Side-chain swaps in a minibinder against a Planctomycetota sugar transferase domain protein

The target was a nucleotide-diphospho-sugar transferase domain-containing protein from Planctomycetota. Its site comprised a helical surface, where basic residues surround small and nonpolar ones, and an adjoining loop containing proline and phenylalanine.

Target sequence: MLISSFYGDAFAGQFALRLKGSAKHFDIDCDLFKWEHGASEADRSRLRSVLLARNLLEHPQDDVLFVEPDACFQRRPDILLDEKDYDVGVYYDLRTLEVSGPIFLRNNNASRRLLRAWQALSKSQPEATEYETLSRILSSPGFPLEVRRLPVTYAWVERLHRDVHPASNPVIVHFKTDGLLSSRIRIAR

Starting binder, 63 residues: MKEKFYYLKELLNVAADQRGKVIRAIENGDSPERVIELTNIYIEILELVEEQIEDIREEAKKQ

Here is the predicted structure of the unmutated complex.
């Protein structure tokens, strides 16, 4: 499995280096893409699908996981590494019912078809975010795709989820660019 | 089967909207490069429509 992420500035690049280090602990490689201009939401709305399509093409033996650069692996991602009966793995945010955070793609024809649909519809509807567009495709029952819903432990935000799930053991933690995250990144370096 | 026709309808609606964008770009006198860009997006959507029609045809053969 290959991890794909991108970042737009040196501050986000520090998070991406932590992501890479955390994944290396579980023998998972990363492809980190530096975006030259920093991301406006419009520019970022097409980059995920383009990078993932390139990752699948250039790494034909690897499935691909997209995560935001501030993600950090805490445990082995057994659902992504060991379960084979699905094409795509996503987390649905319970408040929005939209896909957010990790996006796993099996390196197969079903995932490549999803990526073509995602790219075309994102270009046609630039007002929508990439996550909104992906969520619309995946909510269509007629799209020929086996979708695995990832548990909240794969999209874990400590300040949001710990109180509701006090006994949970996060697999992938997603830090936000707030004061606590900035402090931790300076210390961890 | 029915779900596949719902997705096909969604794609056809997006295709019609994208075609409208191409027509408006021509009417507004947008650059040839912009018209080509919008037309290529329209073609990409039509390729998705063709794929979905083929899926429907293949499912119908199984019944």

Binder helix 1 initially lay against the target's Ser140–Phe143 stretch, Leu121 and Ser124, while helix 2 faced the target's Arg113, Arg116 and Lys123. All structures and binding effects described here were computed, not measured. Each step modified the best design so far, called the baseline, and swapped residues always belong to the binder.

Step 1. Tyrosine was put in place of Ile41, which rested on target Lys123 and Ser124, and aspartate in place of Glu44, which formed a salt bridge with Lys123. The predicted effect was to reduce binding sharply. No reliable pose emerged; the ring may have been too bulky, or the shorter acid unable to reach the lysine.

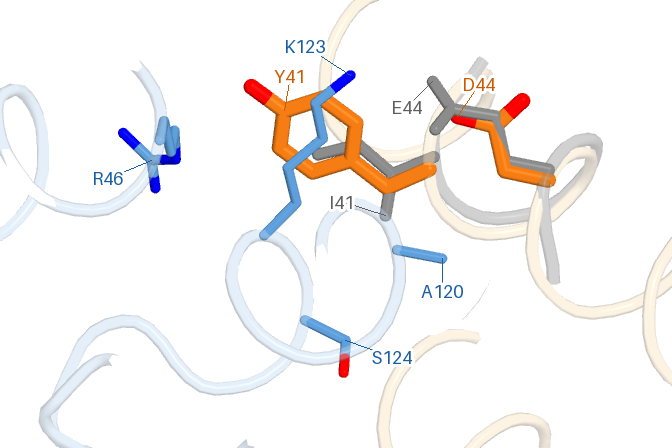
Tyrosine in place of Ile41 and aspartate in place of Glu44, with old side chains gray, new ones orange and target residues, including Lys123 and Ser124, blue. In every panel, a dashed line is a polar contact in that particular model; the discussion ignores those that don't recur across predictions.

Step 2. Tyrosines went in place of Lys4, which grazed target Gly142, and Glu51, which paired with target Arg113 and Arg116. Modelled affinity sank below the baseline. The binder could not be placed with confidence, perhaps because it had lost a negative charge facing the arginines.

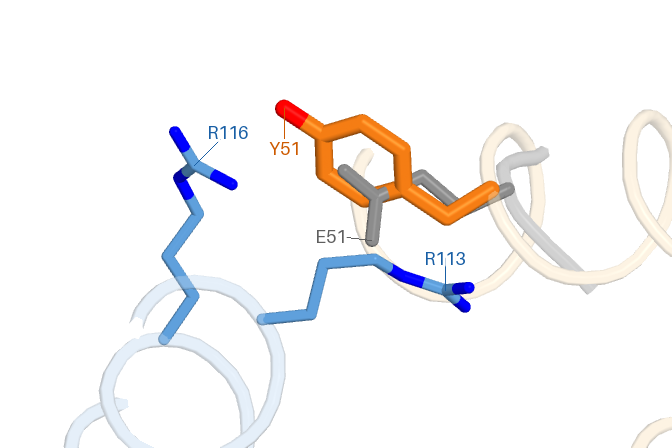
Tyrosine in place of Glu51, beside target Arg113 and Arg116.

Step 3. Arginine took the place of Lys21, which hydrogen-bonded to the backbone of target Ser124, and histidine that of Glu44, the partner of target Lys123. With these swaps, affinity was expected to decrease greatly. The pose was uncertain. Largely neutral histidine would be a poor partner for lysine, although its effect was not isolated.

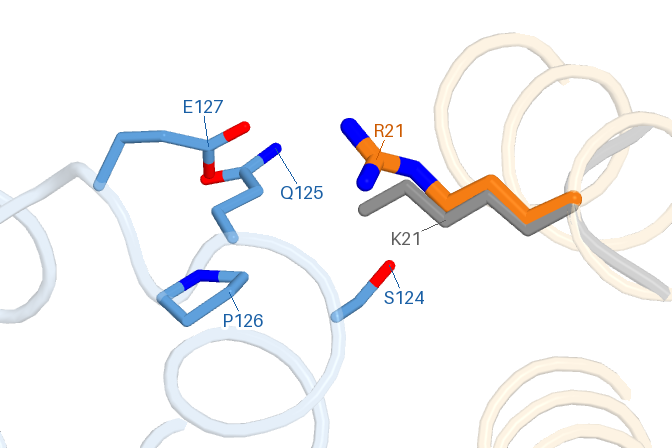
Arginine in place of Lys21, overlaid on the baseline pose near target Ser124 and Pro126.

Step 4. This variant had tyrosine in place of Glu10, which brushed target Ser140, and arginine in place of Leu48, which lay against target Arg116 and Ala117. The computed result was much weaker binding. No dependable interface was found, plausibly because the new arginine brought positive charge to an already basic surface.

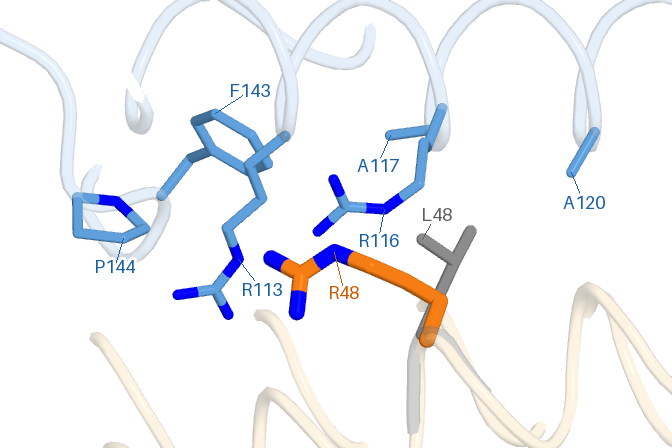
Arginine in place of Leu48, overlaid on the baseline pose near target Arg113, Arg116 and Ala117.

Step 5. Tyrosines were placed on helix 2 instead of Ile41, next to target Lys123 and Ser124, and Leu48, next to target Arg116 and Ala117. Predicted affinity fell below the baseline. The binder adopted a different pose, with Tyr41 against target Arg149 and Tyr48 against target Leu94 and Arg95, suggesting that the original interface could not accommodate both rings.

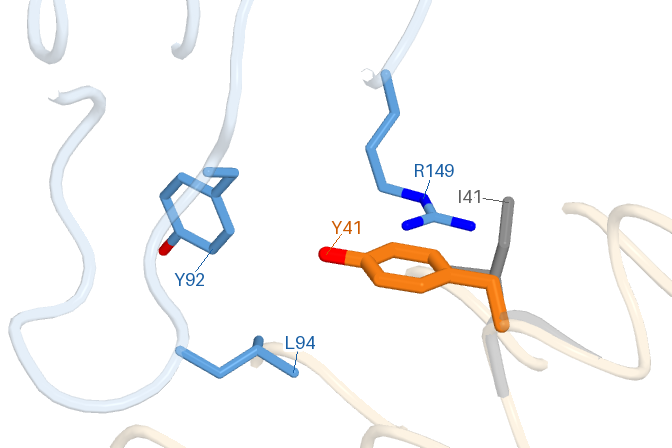
Tyrosine in place of Ile41 near target Tyr92, Leu94 and Arg149, with the old binder overlaid on the new pose.

Step 6. Glutamine went in place of Tyr7, which leaned on target Ser140, Gly142 and Phe143, and alanine in place of Glu44, which paired with target Lys123. Given both swaps, a large decrease in affinity was predicted. The binder's position was unresolved; losing either the aromatic packing or the salt bridge could have been responsible.

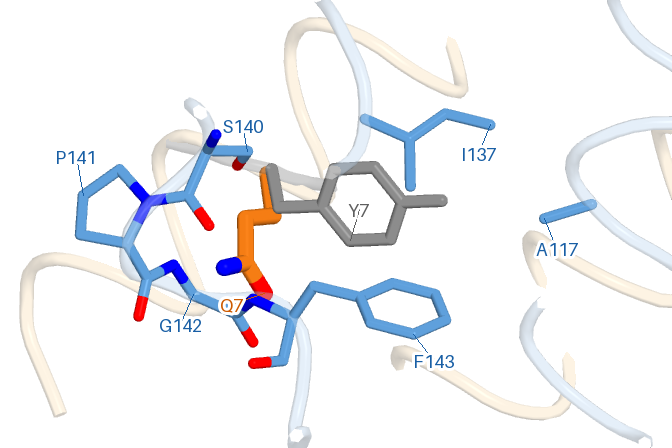
Glutamine in place of Tyr7, overlaid on the baseline pose near target Ser140, Gly142 and Phe143.

Step 7. Proline was put in place of Tyr7, against the target loop, and glutamine in place of Glu10, at the edge of target Ser140. The modelled effect was a severe loss of binding. No convincing pose resulted. Proline removed the ring and, lacking a backbone amide hydrogen, may also have distorted helix 1.

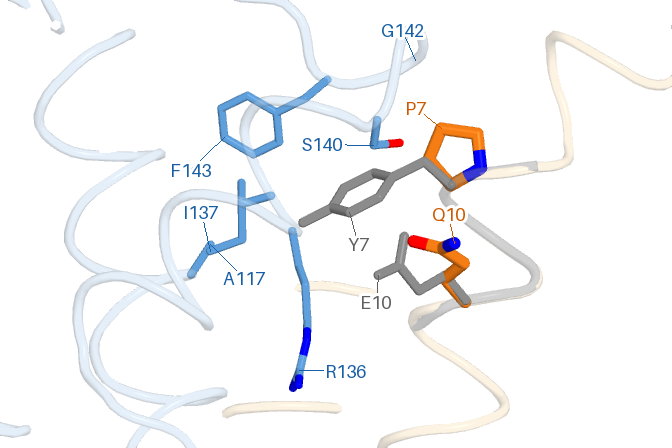
Proline in place of Tyr7 and glutamine in place of Glu10, overlaid on the baseline pose near target Ile137, Ser140 and Phe143.

Step 8. Threonine took the place of the loop-facing Tyr7, and valine that of Gln52, which hydrogen-bonded to target Arg113. Computed affinity dropped far below the baseline. Contacts could not be assigned reliably. Both new residues are short and β-branched, which may have cost reach or helix stability.

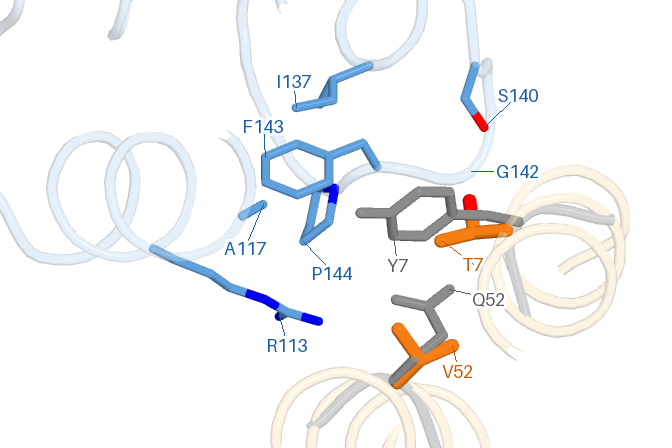
Threonine in place of Tyr7 and valine in place of Gln52, overlaid on the baseline pose near target Arg113 and Phe143.

Step 9. Leucine went in place of Glu44, salt-bridged to target Lys123, and phenylalanine in place of Glu51, salt-bridged to target Arg113 and Arg116. With this pair, affinity was expected to decrease steeply. The docking was uncertain, consistent with these basic residues favoring acidic partners over hydrophobic ones.

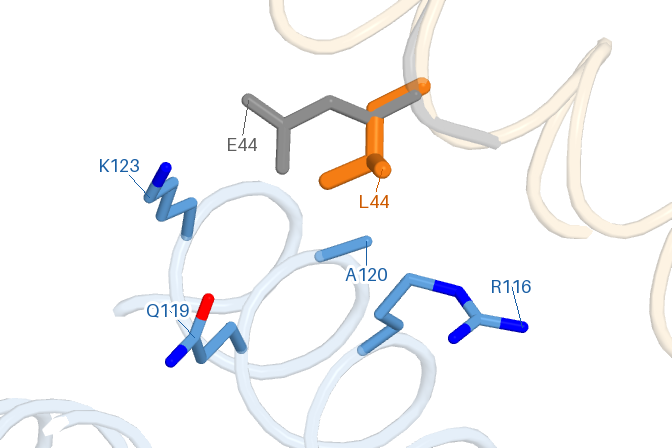
Leucine in place of Glu44, overlaid on the baseline pose near target Arg116 and Lys123.

Step 10. The swaps were tyrosine in place of Glu10, which skimmed target Ser140, and glutamine in place of Leu48, which met target Arg116 and Ala117. They did essentially nothing to predicted binding and were not kept. Tyr10 lightly touched target Leu121, Gln125, Arg136 and Ser140, while Gln48 rested on Ala117. This variant differed from that of step 4 only at position 48, implicating arginine in the earlier loss.

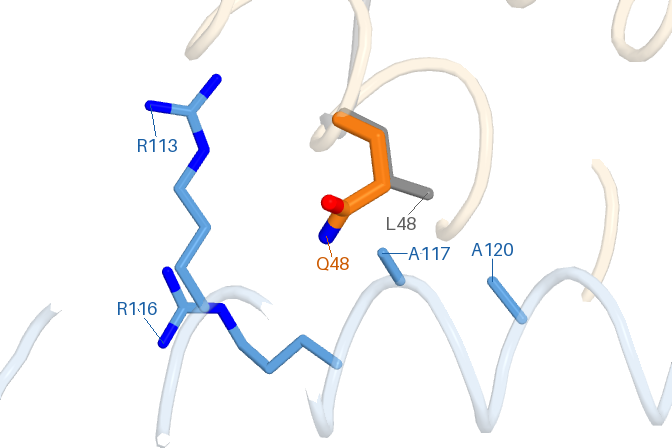
Glutamine in place of Leu48, beside target Arg116, Ala117 and Ala120.

Step 11. Glutamate was put in place of Tyr7, which covered part of the target loop, and alanine in place of Gln52, a hydrogen-bond partner of target Arg113. Modelled affinity ended far below the baseline. No trustworthy pose was obtained; a carboxylate was probably a poor substitute for a ring beside target Phe143.

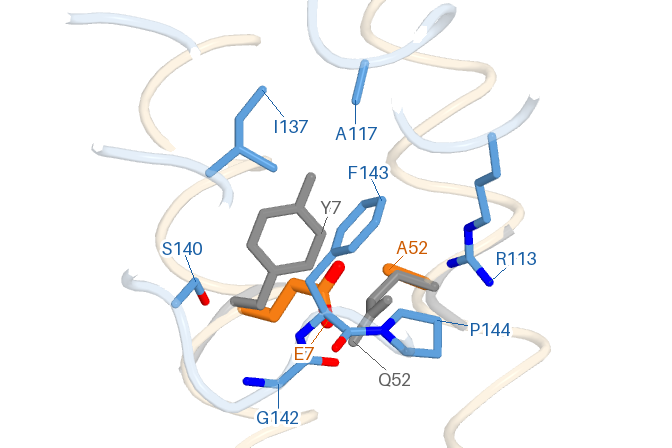
Glutamate in place of Tyr7 and alanine in place of Gln52, overlaid on the baseline pose near target Arg113 and Phe143.

Step 12. Glutamine went in place of Glu51, which bridged target Arg113 and Arg116, and tyrosine in place of Gln52, which also engaged Arg113. After these swaps, affinity was predicted to decrease greatly. The interface was poorly defined, possibly through the lost charge, the added bulk, or both.

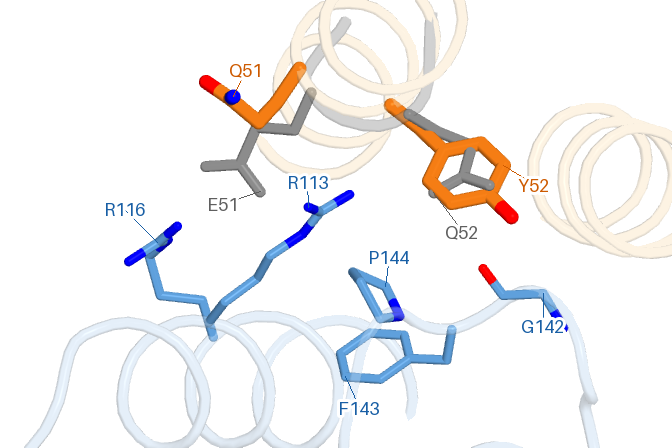
Glutamine in place of Glu51 and tyrosine in place of Gln52, overlaid on the baseline pose near target Arg113 and Arg116.

Step 13. Leucine took the place of Ile41, against target Lys123 and Ser124, and asparagine that of Asp55, salt-bridged to target Arg113. The computed effect was to reduce binding heavily, and no reliable pose remained. Although both swaps were conservative, altered branching or the removal of an acid may have been enough to unsettle the interface.

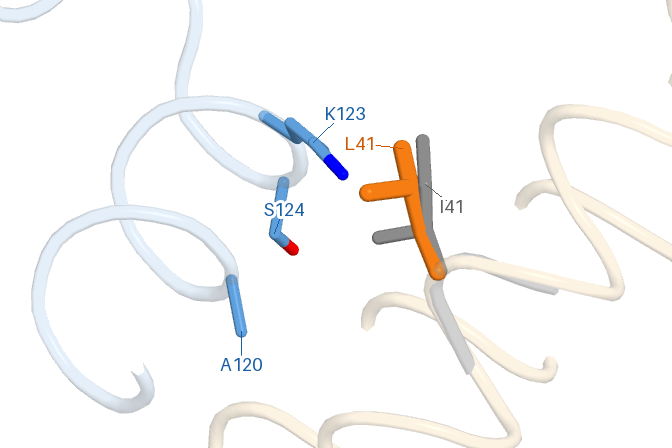
Leucine in place of Ile41, overlaid on the baseline pose near target Ala120, Lys123 and Ser124.

Step 14. Leucine was put in place of Lys4 and phenylalanine in place of Glu10; the old residues only grazed target Gly142 and Ser140, respectively. Predicted affinity rose far above the starting design, and this variant became the baseline. Leu4 still just brushed Gly142, but Phe10 settled against target Ile137 and Ser140. Binder Tyr6 also gained packing against target Pro141, with which Tyr7 formed a backbone-to-backbone hydrogen bond. The contacts suggested that a nonpolar ring suited the surface around Ile137, although neither swap was tested alone.

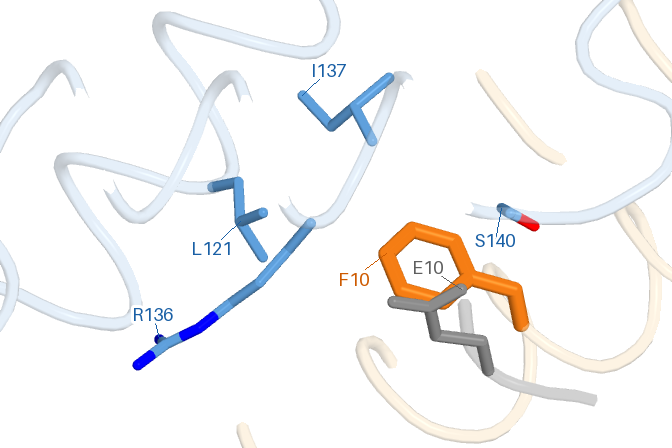
Phenylalanine in place of Glu10, beside target Leu121, Ile137 and Ser140.

Step 15. Methionine went in place of Glu3, now against target Gly142, and asparagine in place of Gln18, which touched and hydrogen-bonded to target Ser124. With both present, a large decrease in affinity was expected. Met3 lay on target Pro141, and Asn18 still touched Ser124 but lacked the hydrogen bond. The shorter amide probably could not reach far enough, which may have contributed to the loss.

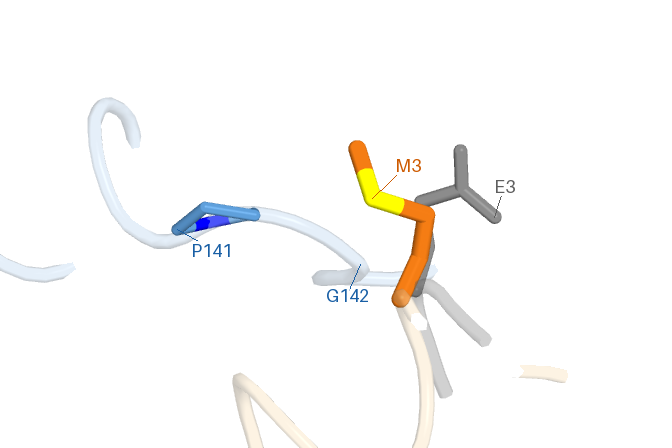
Methionine in place of Glu3, beside target Pro141 and Gly142.

Step 16. Isoleucine took the place of Leu48, against target Arg116 and Ala117, and alanine that of Gln52, hydrogen-bonded to target Arg113. The predicted effect was to improve binding, and both swaps joined the baseline. The pose shifted, setting Ile48 against target Arg116 and Ala120 and leaving Ala52 without a consistent partner. Binder Glu3 reached target Pro144, and Leu4 and Tyr7 met Arg113. Meanwhile, Tyr7 lost its backbone bond to Pro141, and Gln18 and Ile41 their packing against Ser124. The gain may have come from this overall reseating. Ala52 had also appeared in step 11, hinting that the Tyr7 swap was the problem there, albeit on a different baseline.

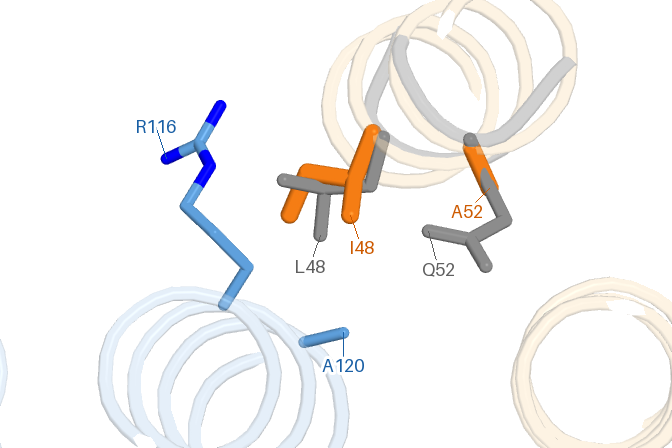
Isoleucine in place of Leu48 and alanine in place of Gln52 near target Arg116 and Ala120, with the old binder overlaid on the new pose.

Step 17. Arginine went in place of Lys21, bonded to the backbone of target Ser124, and leucine in place of Ile48, against target Arg116 and Ala120. Computed affinity sank below the baseline. Arg21 hydrogen-bonded to the target backbone at Lys123 and Ser124 and touched Pro126, while Leu48 returned to Arg116 and Ala117. The pose shifted again: binder Glu3, Tyr7 and Phe10 gained target Pro141, Gly142 and Arg136, respectively, but the Pro144 and Arg113 contacts acquired in step 16 vanished. This suggested that isoleucine supported the preferred seating, though a cost from Arg21 could not be excluded.

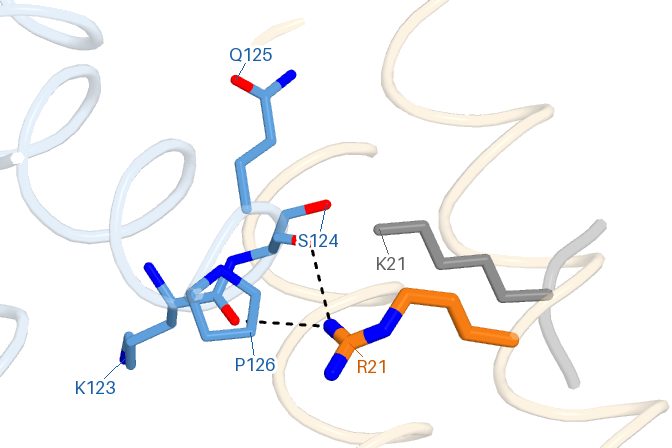
Arginine in place of Lys21, beside target Lys123, Ser124 and Pro126.

The best design was that of step 16, with leucine in place of Lys4, phenylalanine in place of Glu10, isoleucine in place of Leu48 and alanine in place of Gln52. Its interface was confidently modelled, and its predicted binding far exceeded that of the start.

Final sequence: MKELFYYLKFLLNVAADQRGKVIRAIENGDSPERVIELTNIYIEILEIVEEAIEDIREEAKKQ

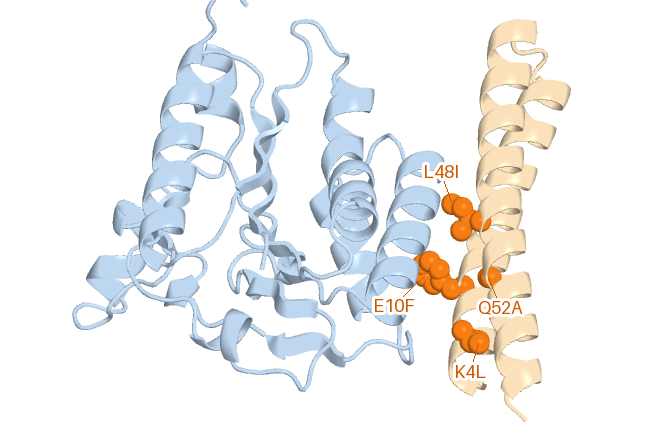
The final complex, with the target pale blue, the binder pale orange and side chains that differ from the start as orange spheres.

On helix 1, the predictions favored an aromatic cluster: Tyr6 along target Pro141–Pro144, Tyr7 against Arg113 and Phe143, and Phe10 against Ala117, Ile137 and Phe143. Binder Leu4, Leu11 and Val14 extended this packing, while the long polar Gln18 and Lys21 hydrogen-bonded to target Ser124. On helix 2, they favored isoleucines at 41, 45 and 48 along the target helix, with Glu44 and Glu51 paired to target Lys123 and Arg116, respectively. Position 52 needed no hydrogen bond in the final pose.

The predictions disfavored variants that removed the Tyr7 ring, replaced the interface acids of helix 2 or Ile41, shortened Gln18, or carried arginine at 21 or arginine or tyrosine at 48. Because swaps came in pairs, most of these individual preferences remain inferences.